Interviewer: The target is the prevent-host-death protein from a Planctomycetota bacterium: MIQIVLNDEQAKTVASSLKPVQVRDGKGNVLGYIAPLWTEEDIAEARRRLASDQPRYTTAQVLEYLRSLEKK

The starting antibody Fv, numbered sequentially along each chain, is: VH: EVQLVESGGGLVQPGGSLRLSCAASGFTYRYAFIHWVRQAPGKGLEWVASILHPVGVPYYADSVKGRFTISADTSKNTAYLQMNSLRAEDTAVYYCARLDLYSRSIFALEYWGQGTLVTVSS VL: DIQMTQSPSSLSASVGDRVTITCRASQSIDSELAWYQQKPGKAPKLLIYSASSLQSGVPSRFSGSRSGTDFTLTISSLQPEDFATYYCQQTYELTYTFGQGTKVEIK

Designer: All structures and binding effects here are computed estimates, with no experimental test behind them.

Interviewer: The first mutant is heavy P54→K + heavy V55→L + light T95→Y. P54 packs on target L18 and W38, V55 on target W38, A46 and R47, and T95 grazes target R56. True or false: binding changes very little.

Designer: True, as predicted. Heavy K54 trades packing for a hydrogen bond to the target's S16 backbone, heavy L55 reaches target I43, and light Y95 rests on target R56. Gains and losses may cancel, and the start remains the incumbent.

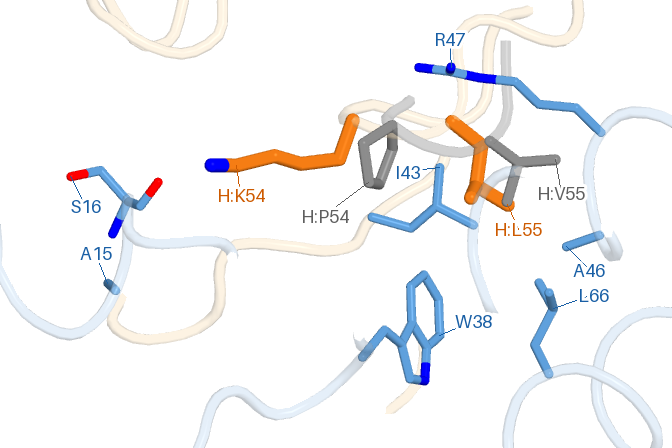
Heavy V55→L and P54→K near target S16, W38 and I43, with old side chains gray, new ones orange and target residues blue. Only one of the repeated predictions is pictured each time, with dashes for its possible hydrogen bonds; the text goes by what most predictions agree on, which may be fewer bonds.

Interviewer: Does heavy R104→S + light E93→L + light T95→P do anything to binding? R104 brushes target R67, while E93 salt-bridges target R56 and T95 grazes it.

Designer: Not really, it's predicted to be neutral. The pose is too uncertain to explain why.

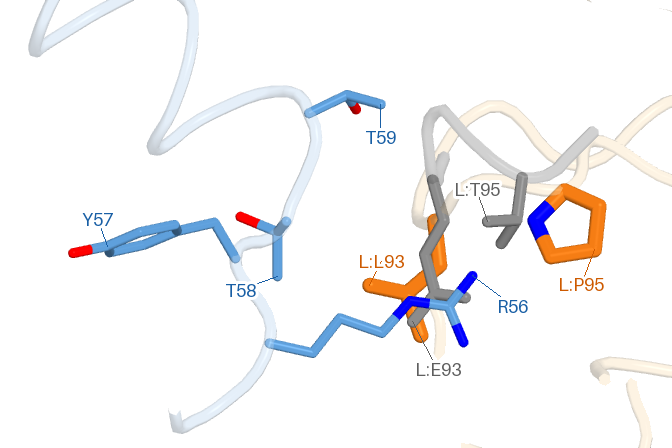
Light E93→L and T95→P beside target R56 to T59.

Interviewer: Is heavy R30→L + heavy V55→R + light L94→I likely to strengthen binding? R30 lies against target A15, V55 against target W38, A46 and R47, and L94 against target T59.

Designer: No, it probably weakens it, and no reliable pose emerges. An arginine beside target R47 could be repelled, though any of the changes might be responsible.

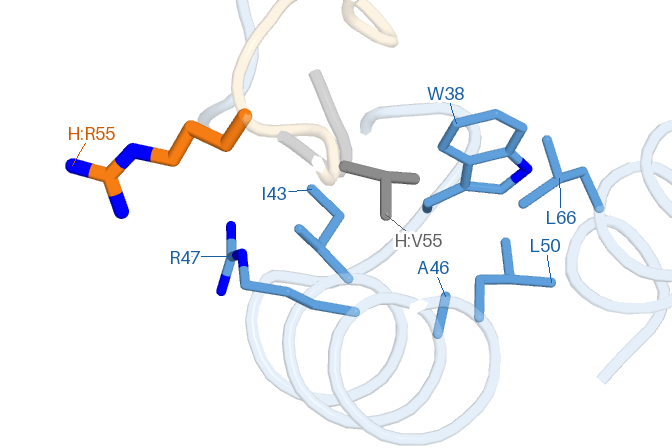
Heavy V55→R, overlaid on the earlier pose, near target W38, A46 and R47.

Interviewer: Heavy L52 touches target L66, P54 target L18 and W38, and F107 target T59 and L63. Is heavy L52→M + P54→D + F107→R an improvement or a regression?

Designer: A predicted regression, with no dependable placement. Putting charges against largely hydrophobic patches is a plausible cost.

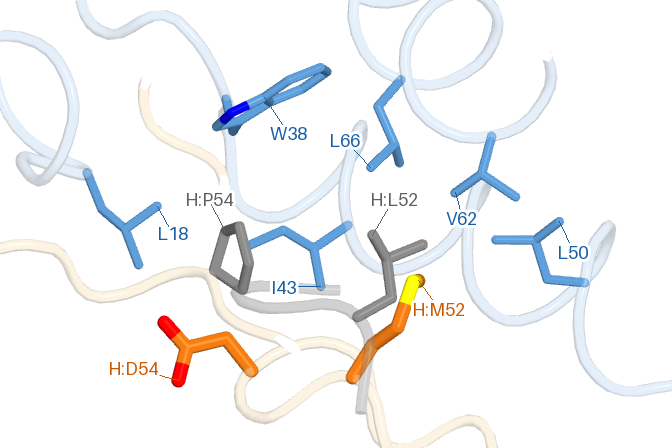
Heavy P54→D and L52→M near target L18, W38 and L66.

Interviewer: Would ordering heavy R104→E + light E93→D + light T95→L give me a better binder? Again, R104 skims target R67, and the light pair meets target R56.

Designer: No, an equivalent one is expected. Heavy E104 and light L95 make no lasting contact, and light D93 only grazes target T59. The lost salt bridge seems dispensable.

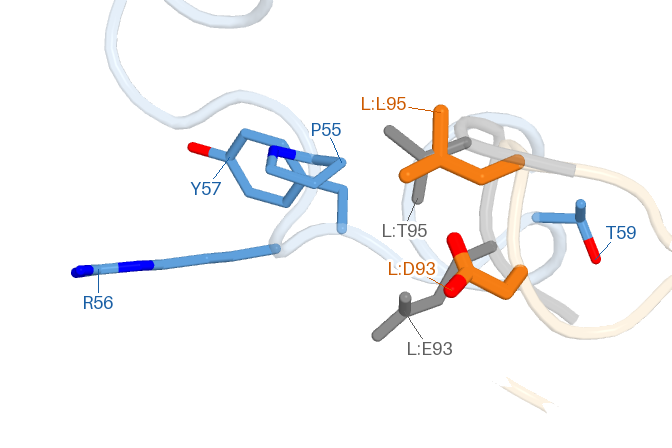
Light E93→D and T95→L near target R56 and T59.

Interviewer: Heavy Y31 packs on target L37 and W38, heavy P54 on target L18 and W38, and light T95 skims target R56. Statement: heavy Y31→L + heavy P54→I + light T95→P would impair recognition. True?

Designer: True, the prediction is impaired recognition. The pose is unresolved, but I suspect the heavy changes, since both disturb the packing around target W38.

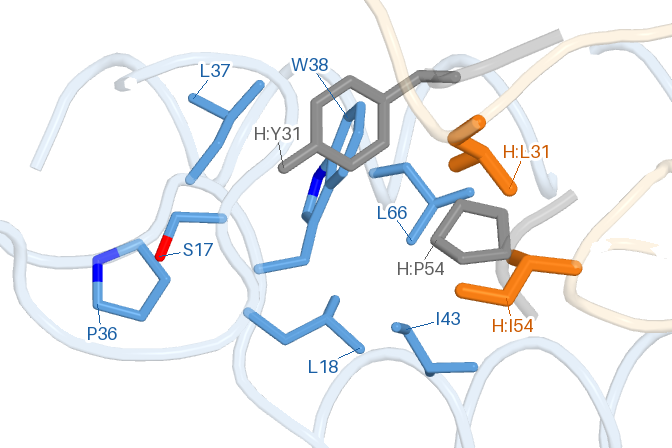
Heavy Y31→L and P54→I near target L18, L37 and W38.

Interviewer: Light Y92 packs on target T58, and its backbone hydrogen-bonds to target T59. True or false: light Y92→F changes binding very little.

Designer: True in the model. Phenylalanine preserves those contacts, so the hydroxyl appears unnecessary. The incumbent stays.

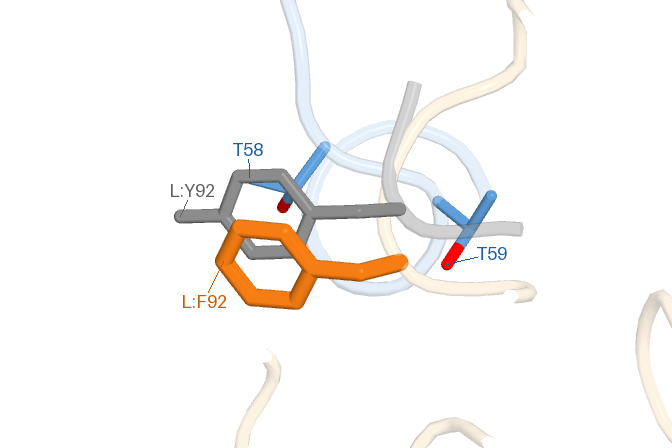
Light Y92→F beside target T58 and T59.

Interviewer: Does heavy Y102→F + R104→L + F107→P do anything to binding? Y102 packs on target L37 and E70 and hydrogen-bonds to the latter, R104 brushes target R67, and F107 covers target T59 and L63.

Designer: Not really, it's computed as neutral. Heavy F102 keeps the packing without the hydrogen bond, and P107 scarcely reaches target L63. Heavy L104 and L101 now lean on target R67 and L66 respectively, perhaps compensating.

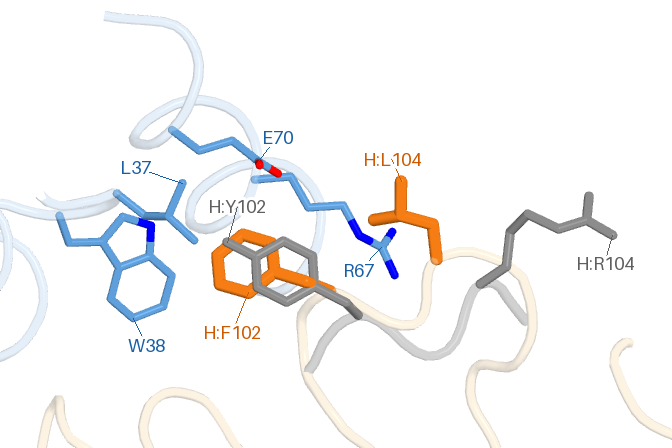
Heavy Y102→F and R104→L near target L37, R67 and E70.

Interviewer: Is heavy R30→S + heavy F107→V + light E32→D likely to strengthen binding? R30 rests on target A15, F107 on target T59 and L63, and E32 has no persistent contact.

Designer: Yes, likely, and this becomes the incumbent. Heavy S30 hydrogen-bonds to the target's S16 backbone, heavy V107 retains target L63, and light D32 stays uninvolved. Heavy Y29, L52 and P54 gain packing on target A15, V62 and I43 respectively. Smaller side chains may allow a closer fit, though no single change can take the credit.

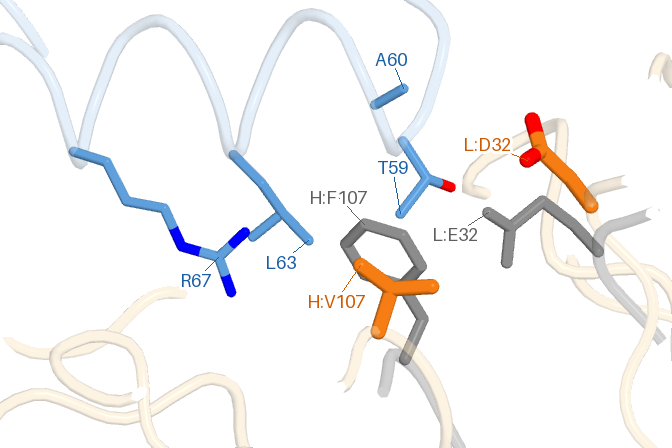
Heavy F107→V and light E32→D near target T59 and L63.

Interviewer: Now heavy L52 touches target V62, Y102 target L37, and V107 target L63. Is heavy L52→V + Y102→E + V107→Q an improvement or a regression?

Designer: A regression is predicted, without a trustworthy pose. Shortening one hydrophobic side chain and putting polar ones against target leucines probably sacrifices packing.

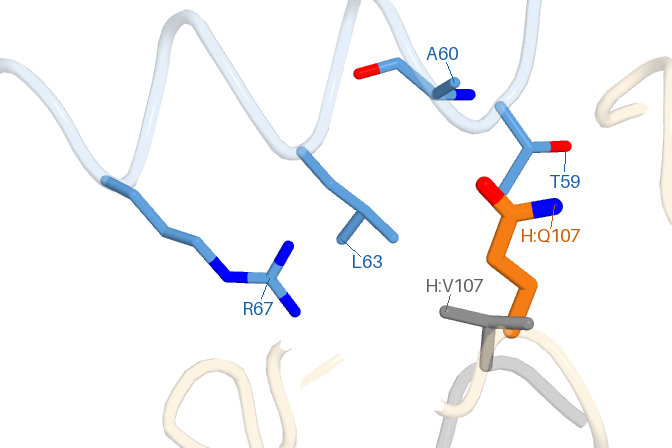
Heavy V107→Q near target T59 and L63.

Interviewer: In the incumbent, light E93 only grazes target T59. Would ordering light E93→S give me a better binder?

Designer: Yes, a better one by prediction, so we keep it. Light S93 hydrogen-bonds to target T59 through its backbone, and light Y96 also bonds to that threonine. The backbones of heavy D100 and I106 engage target R67. A compact serine may let the light CDR3 loop settle closer.

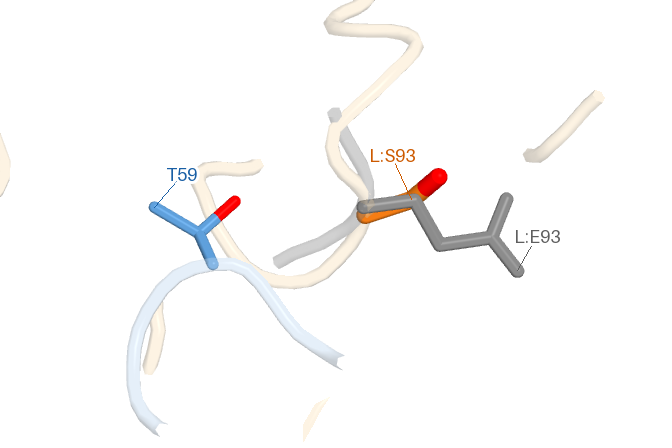
Light E93→S beside target T59.

Interviewer: Heavy T28 just skims target A15 and S16. Statement: heavy T28→I would impair recognition. True?

Designer: Not true; modelled recognition stays steady. Isoleucine skims the same residues, apparently adding little, and the incumbent stands.

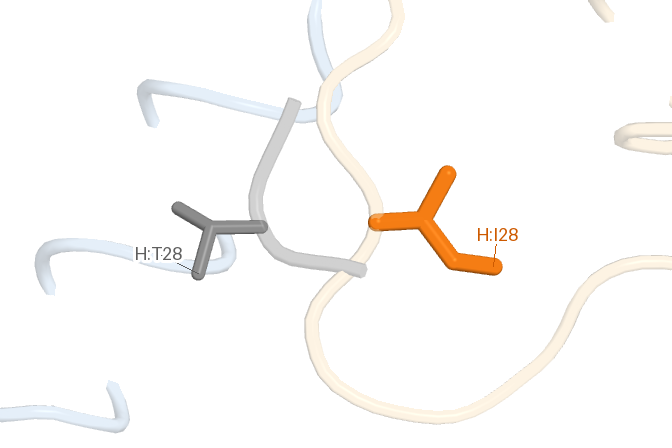
Heavy T28→I, with the old binder overlaid on the new pose and no target residue near enough to draw.

Interviewer: Light Y96 packs on target T59 and hydrogen-bonds to it. True or false: light Y96→W changes binding very little.

Designer: False; predicted binding improves, making this the incumbent. Tryptophan keeps both interactions, and its broader ring may cover the threonine better. The contacts don't really explain the gain, since heavy D100 and I106 lose their bonds to target R67.

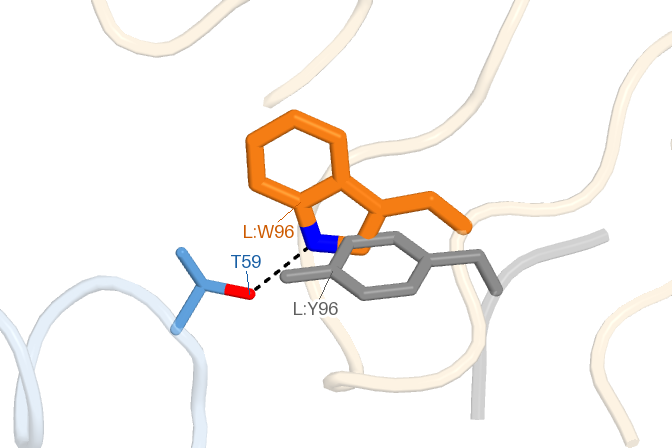
Light Y96→W beside target T59.

Interviewer: Does heavy T28→Y + heavy L101→I + light Y92→F do anything to binding? T28 grazes target A15, L101 packs on target W38 and L66, and Y92 holds target T58 and T59.

Designer: Yes, it's predicted to strengthen it, and all three carry forward. Heavy Y28 lies along target helix residues A11, K12 and A15 and pairs backbones with target S16. Heavy I101 adds packing on target L63 and a backbone bond to target R67. Light F92 keeps its contacts and was neutral alone, so the wider heavy-chain coverage is the likelier cause.

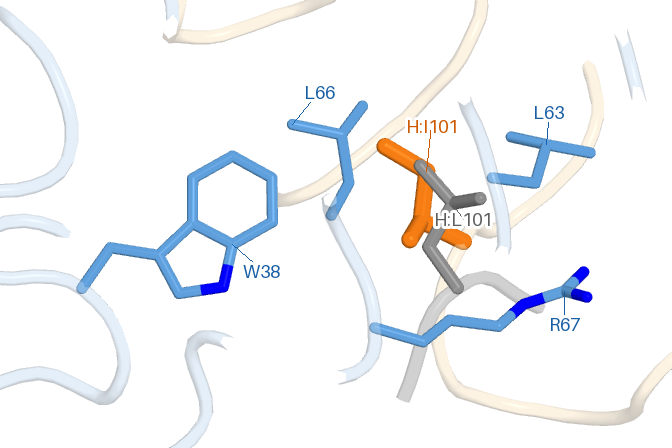
Heavy L101→I among target W38, L63, L66 and R67.

Interviewer: Heavy Y31 now packs on target L18, L37 and W38 and hydrogen-bonds to the L37 backbone. Is heavy Y31→I likely to strengthen binding?

Designer: No, it probably weakens it. Isoleucine keeps target L37 and W38 but loses the hydrogen bond and target L18, which heavy S30 and H53 also release. Tyrosine's reach and hydroxyl seem to matter, consistent with the earlier mutant carrying leucine here.

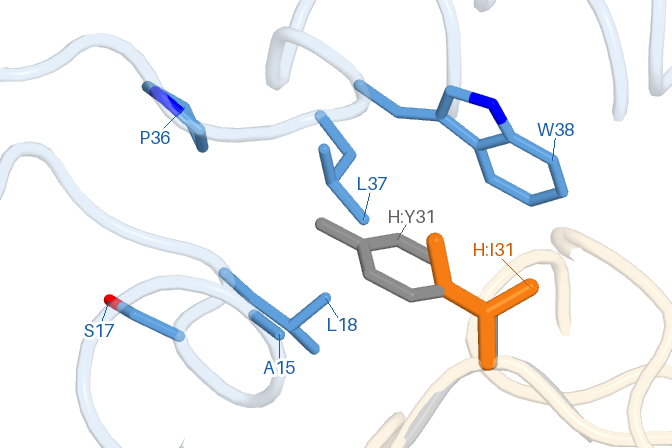
Heavy Y31→I near target L18, L37 and W38.

Interviewer: Which design comes out best?

Designer: The incumbent, with heavy T28→Y + R30→S + L101→I + F107→V and light E32→D + Y92→F + E93→S + Y96→W. Its predicted binding is far better than the start's, with moderate confidence in the interface: VH: EVQLVESGGGLVQPGGSLRLSCAASGFYYSYAFIHWVRQAPGKGLEWVASILHPVGVPYYADSVKGRFTISADTSKNTAYLQMNSLRAEDTAVYYCARLDIYSRSIVALEYWGQGTLVTVSS VL: DIQMTQSPSSLSASVGDRVTITCRASQSIDSDLAWYQQKPGKAPKLLIYSASSLQSGVPSRFSGSRSGTDFTLTISSLQPEDFATYYCQQTFSLTWTFGQGTKVEIK

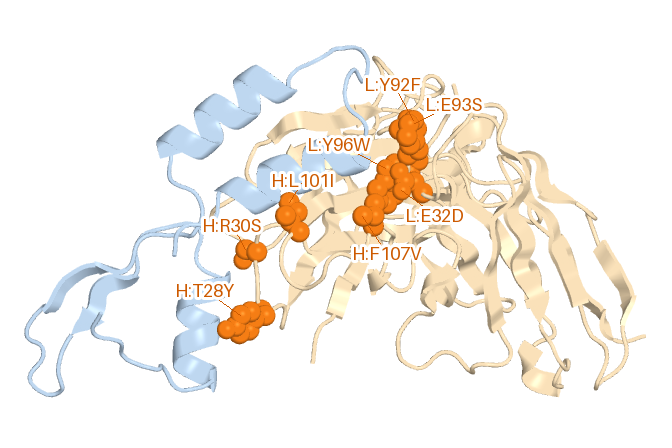
The final complex, with the target pale blue, the binder pale orange and changed side chains as orange spheres.

Interviewer: What does this target want from a binder?

Designer: The predictions favor hydrophobic cover around target L18, L37 and W38, from heavy Y31, P54, V55 and Y102. Along the target's A11 to S16 helix, they favor an aromatic at heavy 28 and a small polar residue at heavy 30, while aliphatic heavy L52, I101 and V107 meet target V62, L63 and L66. Target T59 suits backbone hydrogen bonds from light 91 to 93, with serine at 93 and tryptophan at 96.

They disfavor replacing heavy Y31 with an aliphatic residue. Less certainly, since those changes came in groups, they argue against acids at heavy 54 or 102, arginine at heavy 55, and long polar side chains at heavy 107.